Nanobody substitutions against a 2OG-Fe dioxygenase family protein

Target, a 2OG-Fe dioxygenase family protein from Pseudomonadota: MTLSSLLPPLTPARELVQSLQDDGFAVVSAQDVAQIAHVDLNQLLNLTQFWEGLPRDPYLKDGGRYRFRRHSSFEVKGQSLAKVPHRAHWQSVDYNALHGGIERWFEPSQAELTSNPTWHALLLGLTHILDGVKQVNTWFIEAHQFRIDTTDGIGRPTPEGAHRDGVDFVAVFLINRVDVKGGETRIFSATGSTGLRFTLTEPWSLLLMNDEKMIHESTPIQPLGQYGYRDTLVLTFRSNGFQDSPNSSQQ

Starting nanobody, numbered sequentially along the chain: QVQLQESGGGLVQAGGSLRLSCTASGRSFSKRPVGWFRQAPGKEREFVATVSSDGSSTDYADSVKGRFTISRDNAKNTVYLQMNSLKPEDTAVYYCAAVARGATGSGGGFFYWGQGTQVTVSS

All structures and binding outcomes described here came from computation, and none was measured.

Step 1 made G102L and G109T in the binder's CDR3, and in their presence predicted binding appeared diminished. G102 had lain lightly against target L10, T11 and P12, and G109 against P9 and L196. The variant could not be placed reliably on the target. Glycine fits tight spaces and unusual backbone angles, so either replacement may have disturbed the loop.

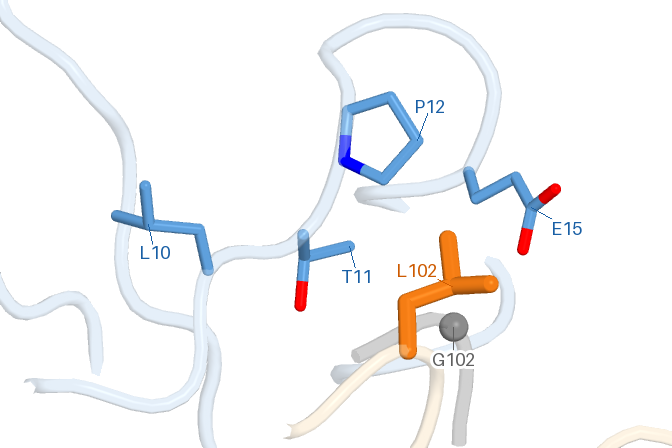
G102L beside target L10, T11, P12 and E15, with the old side chain gray, the new one orange and target residues blue. Only one of the repeated predictions is pictured each time, with dashes for its possible hydrogen bonds; a bond that most other predictions lack is treated as absent in the text.

In step 2, the CDR3 variant with A100P and F111L showed better predicted recognition of the target than the running best. A100 had rested on target F25, and proline reached P9 as well. F111 had covered target F25, T194, G195, L196 and M214, whereas the smaller leucine met D23, F25 and G195. Binder G108 also gained a backbone hydrogen bond with target L7. A stiffer loop and a closer nonpolar fit were both plausible causes, but neither substitution was tested alone. Both were carried forward.

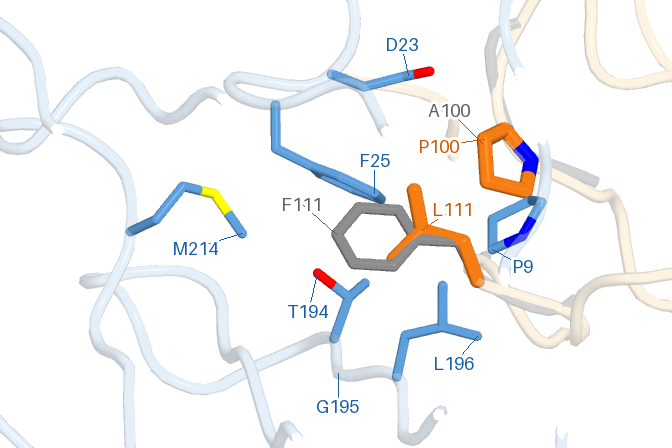
A100P and F111L with target P9, D23, F25, T194, G195, L196 and M214.

Step 3 paired T104R with G108P in CDR3, and modelled binding deteriorated. Residue 104 only grazed target L10, as threonine or arginine. P108 leaned on target P9 but lacked the backbone hydrogen bond that G108 had made with L7, and binder Y112 lost its packing against target T194. Proline has no amide hydrogen to donate, which may have mattered, although T104R could also have contributed.

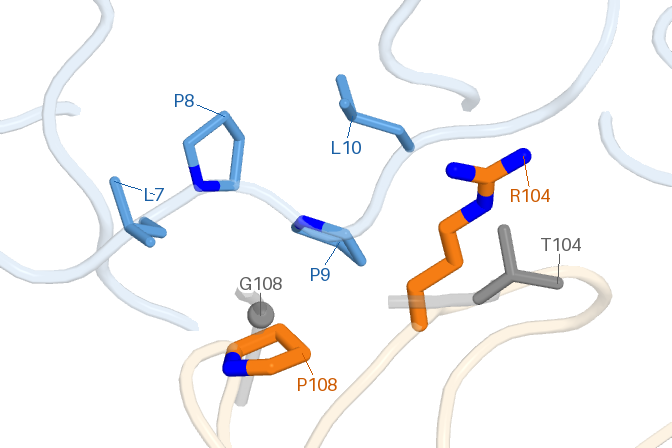
T104R and G108P near target L7, P8, P9 and L10.

G102E, in step 4, was expected to lower affinity for the target. Like glycine, the glutamate made only slight contact with target L10 and P12, while neighboring binder R101 lost its backbone hydrogen bond to target S19. A side chain here seemed to unsettle the loop without finding a partner of its own.

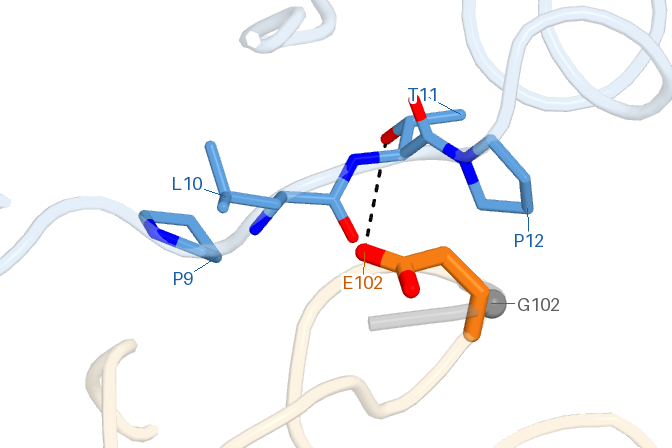
G102E beside target P9, L10, T11 and P12.

Step 5, Y112F at the end of CDR3, was a large predicted regression from the running best. The tyrosine had hydrogen-bonded to target D23 and lain against T194, and with phenylalanine no dependable binding geometry emerged. Since these residues differ only by a hydroxyl, the bond to D23 was probably an important anchor.

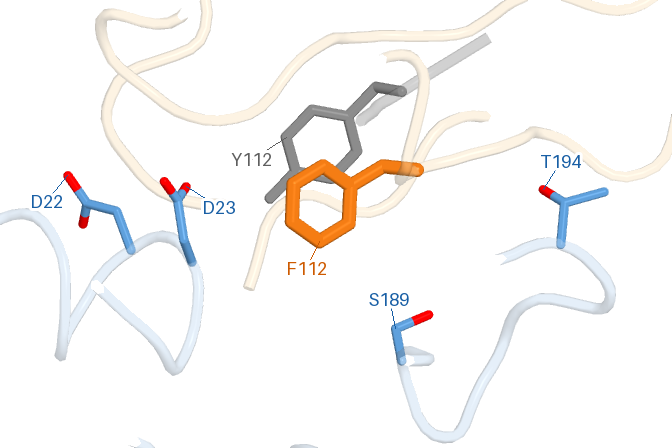
Y112F with target D22, D23, S189 and T194.

In the presence of G105P, introduced in step 6, predicted binding appeared enhanced. This CDR3 position had no lasting contact with the target before or after. Its neighbor S106, however, now packed against target L7 and hydrogen-bonded to the backbone of L7 and P8. Proline restricts the backbone and may have held this glycine-rich stretch in a shape that presented the serine. G105P joined the running best.

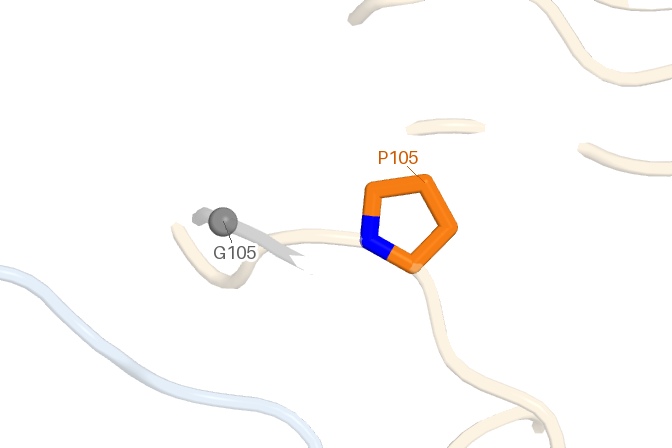
G105P in an overlay of the two binders, with no target residue near enough to draw.

In the T104I variant of step 7, predicted recognition was poorer than in the running best. By now T104 was hydrogen-bonding to the backbone of target L10 through both its main chain and its hydroxyl. Isoleucine kept only the main-chain bond, and binder S106 lost its packing on target L7 and its bond to P8. A bulkier, wholly nonpolar branched residue may have shifted this part of the loop.

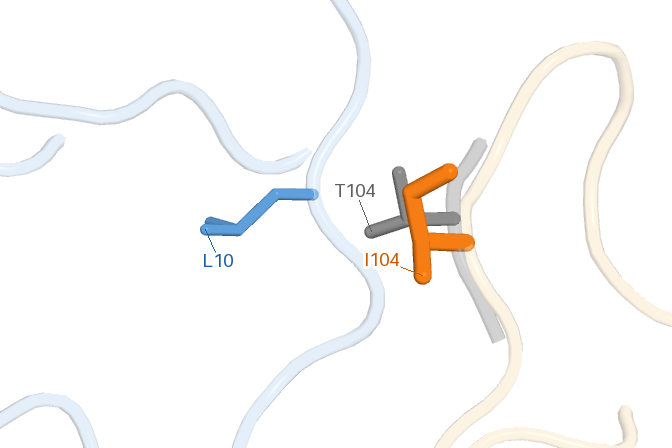
T104I next to target L10.

With P100I in step 8, modelled binding deteriorated sharply. Isoleucine met the same target residues as proline, P9 and F25, and binder Y112 gained a hydrogen bond to the backbone of target D22. Farther along CDR3, though, T104 lost its bonds to target L10 and S106 its bond to L7. This suggested that the compact proline ring helped position the rest of the loop, a role that nonpolar contact alone could not fill.

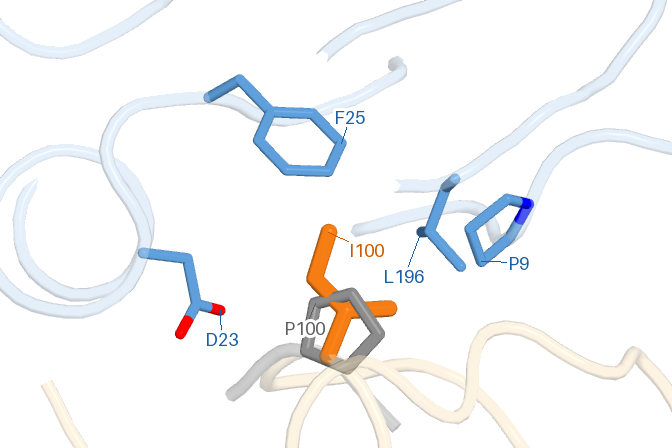
P100I among target P9, D23, F25 and L196.

R101D, in step 9, was expected to lower affinity greatly. This CDR3 arginine had formed salt bridges with E15 and D22 on a target helix, lain along Q18 and D22, and bonded through its backbone to S19 and D23. Aspartate kept the backbone bonds but lost the salt bridges and set a negative charge beside D22. Binder S28, A103 and S106 also lost contacts with target D22, P9 and L7, respectively. Repulsion from the acidic helix was a likely cause.

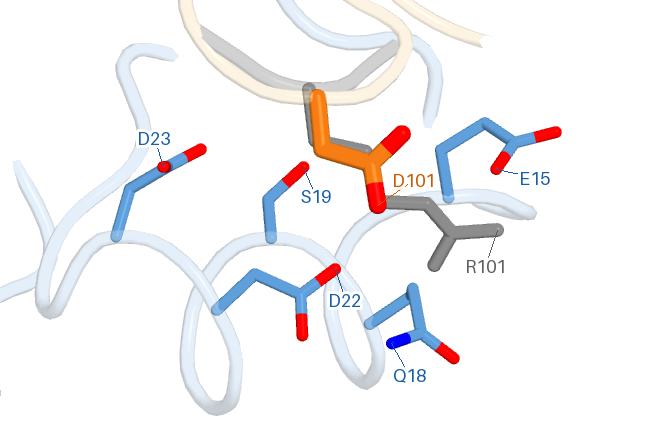
R101D facing target E15, Q18, S19, D22 and D23.

Step 10 combined S28N in CDR1 with T104Q and brought essentially no predicted change. Asparagine preserved the serine's hydrogen bond to target D22. Glutamine kept the main-chain bond to target L10 but not the one from the threonine hydroxyl. Unless the substitutions offset each other, that hydroxyl was dispensable, and its loss alone would not explain the T104I result. Neither substitution was kept.

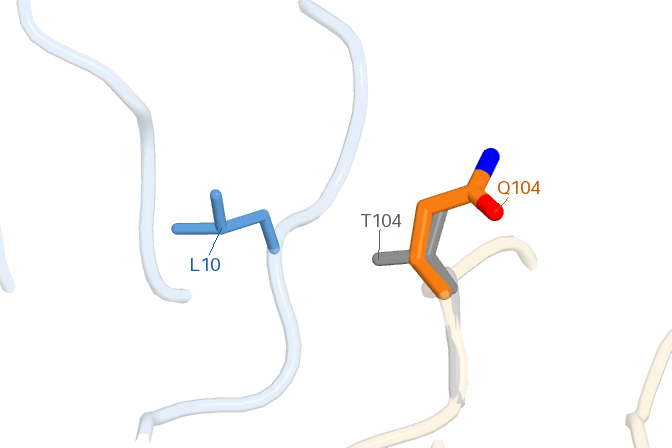
T104Q next to target L10.

With G109A present in step 11, predicted binding appeared diminished. The glycine had brushed target L7, P9 and L196, and alanine pressed against P9. The added contact did not explain the decline, but even a methyl group may have crowded this spot or restricted a backbone turn.

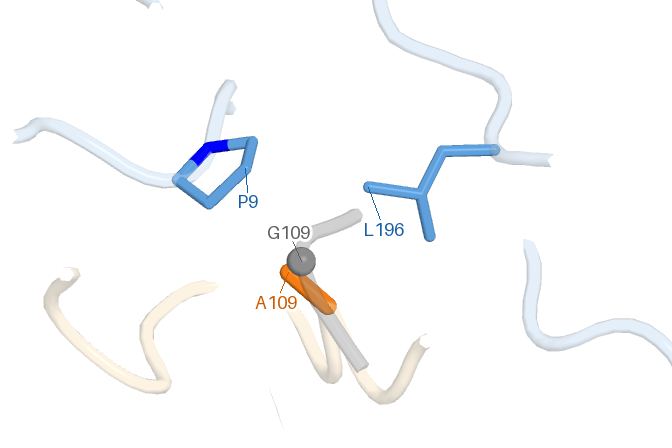
G109A with target P9 and L196.

In the step 12 variant, carrying P100F and G109D, predicted recognition was far poorer than in the running best. The proline's contacts with target P9 and F25 and the glycine's light touch on L7, P9 and L196 gave way to an unresolved binding position. A large aromatic ring and a charge beside nonpolar residues were both possible burdens, and this step could not separate them.

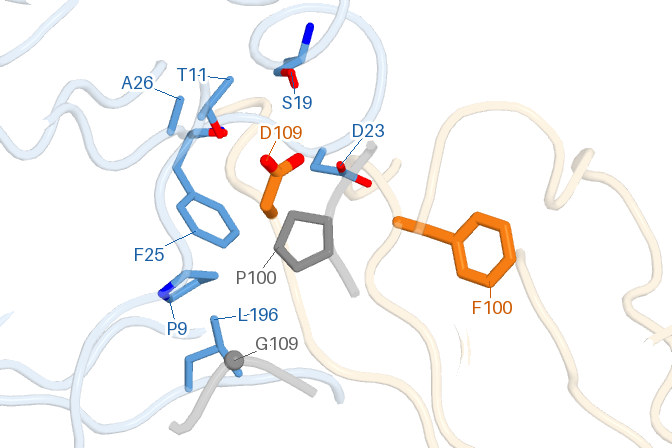
P100F and G109D overlaid on the earlier complex, near target P9, D23, F25 and L196.

With R101S in step 13, modelled binding held roughly steady. Serine gave up the salt bridges but retained the backbone bonds to target S19 and D23, and it hydrogen-bonded to D22. Binder K31, in CDR1, took up a salt bridge with target E15, perhaps compensating. Read alongside R101D, this suggested that avoiding a negative charge at 101 mattered more than having a positive one. The running best kept arginine.

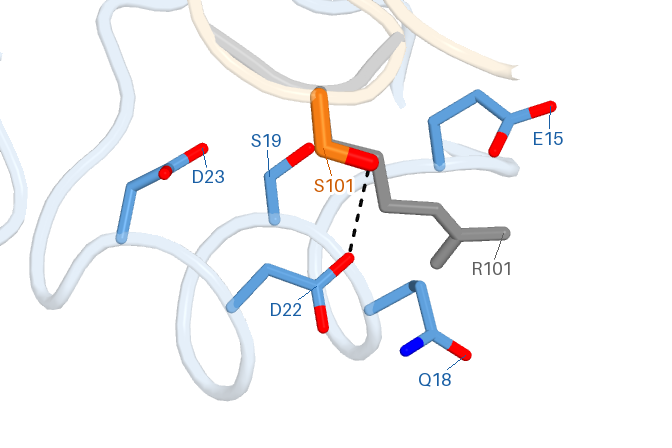
R101S facing target E15, Q18, S19, D22 and D23.

F110R, in step 14, was expected to reduce affinity severely. The CDR3 phenylalanine had made only glancing contact with target L196, yet the arginine variant found no convincing placement. So small a contact did not account for the result. The ring may have supported the binder's own loop, or the new charge may have been unwelcome near target R197.

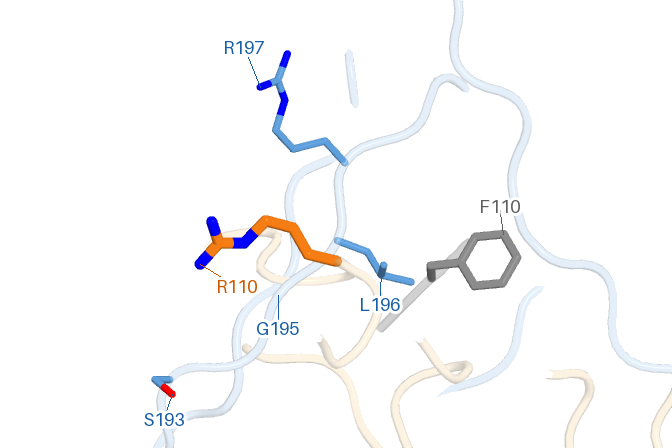
F110R overlaid on the earlier complex, near target S193, G195, L196 and R197.

Step 15, G107S in CDR3, was a predicted improvement on the running best. Glycine had only skimmed target M1, L6 and L7, whereas serine hydrogen-bonded to the backbone of L7. A small hydroxyl side chain suits an exposed loop backbone, and it probably reinforced the hold of binder S106 and G108 on the same residue. G107S was carried forward.

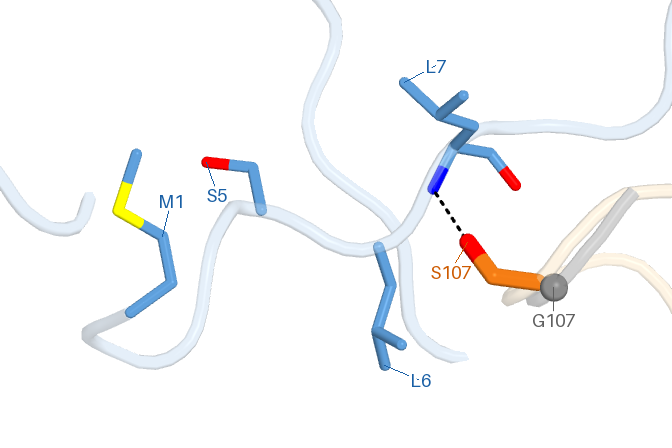
G107S beside target M1, S5, L6 and L7.

In the presence of G109D alone, in step 16, predicted binding appeared greatly diminished. Aspartate sat against target P9, where glycine had lightly touched L7, P9 and L196. Binder T104 lost its hydrogen bonds to target L10, and S106 its bond to L7. As alanine had also done worse, lack of room or backbone freedom seemed the common problem, with a charge in nonpolar surroundings probably adding to it.

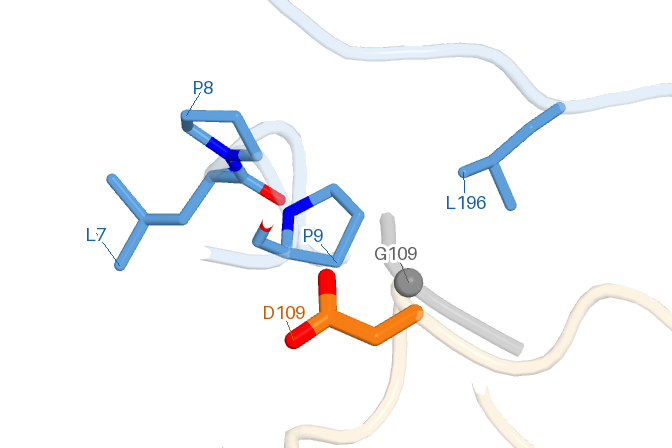
G109D with target L7, P8, P9 and L196.

The best design overall carried A100P, G105P, G107S and F111L. It was predicted to bind far better than the starting nanobody, with a confidently modelled interface.

Final sequence: QVQLQESGGGLVQAGGSLRLSCTASGRSFSKRPVGWFRQAPGKEREFVATVSSDGSSTDYADSVKGRFTISRDNAKNTVYLQMNSLKPEDTAVYYCAAVPRGATPSSGGFLYWGQGTQVTVSS

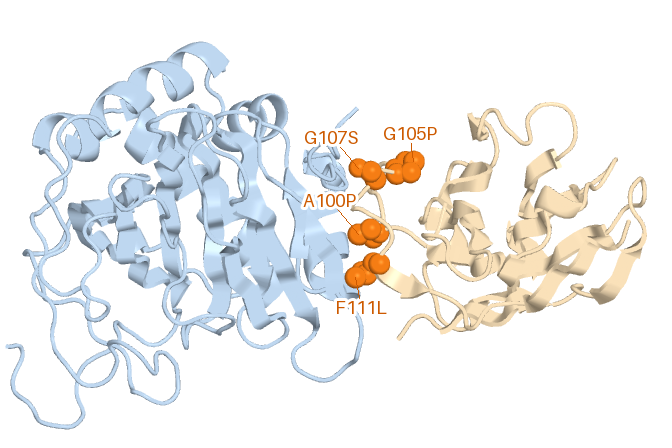
The final complex, with the target pale blue, the binder pale orange and side chains that differ from the start as orange spheres.

The predictions favored a binder whose CDR3 followed the backbone of the target's L7 to L10 loop, hydrogen-bonding through T104, S106, S107 and G108. Small hydroxyl side chains suited 106 and 107, while 104 appeared to accept threonine or glutamine better than isoleucine. Proline was favored at 105, apparently for loop shape. On the nonpolar surface around target P9, F25 and L196, the preferred arrangement was proline at 100 together with leucine at 111, with A103 also resting on P9.

Against the acidic helix bearing target E15, D22 and D23, the predictions favored tyrosine at 112 for its hydroxyl, and arginine or serine at 101. Binder R32 supplied a salt bridge to D23, although it was never varied. They disfavored a negative charge at 101, isoleucine at 100, phenylalanine at 112, arginine in place of F110, and the side chains tried at G102 and G109. Proline at 108 was also suspect, though it was tested only in combination.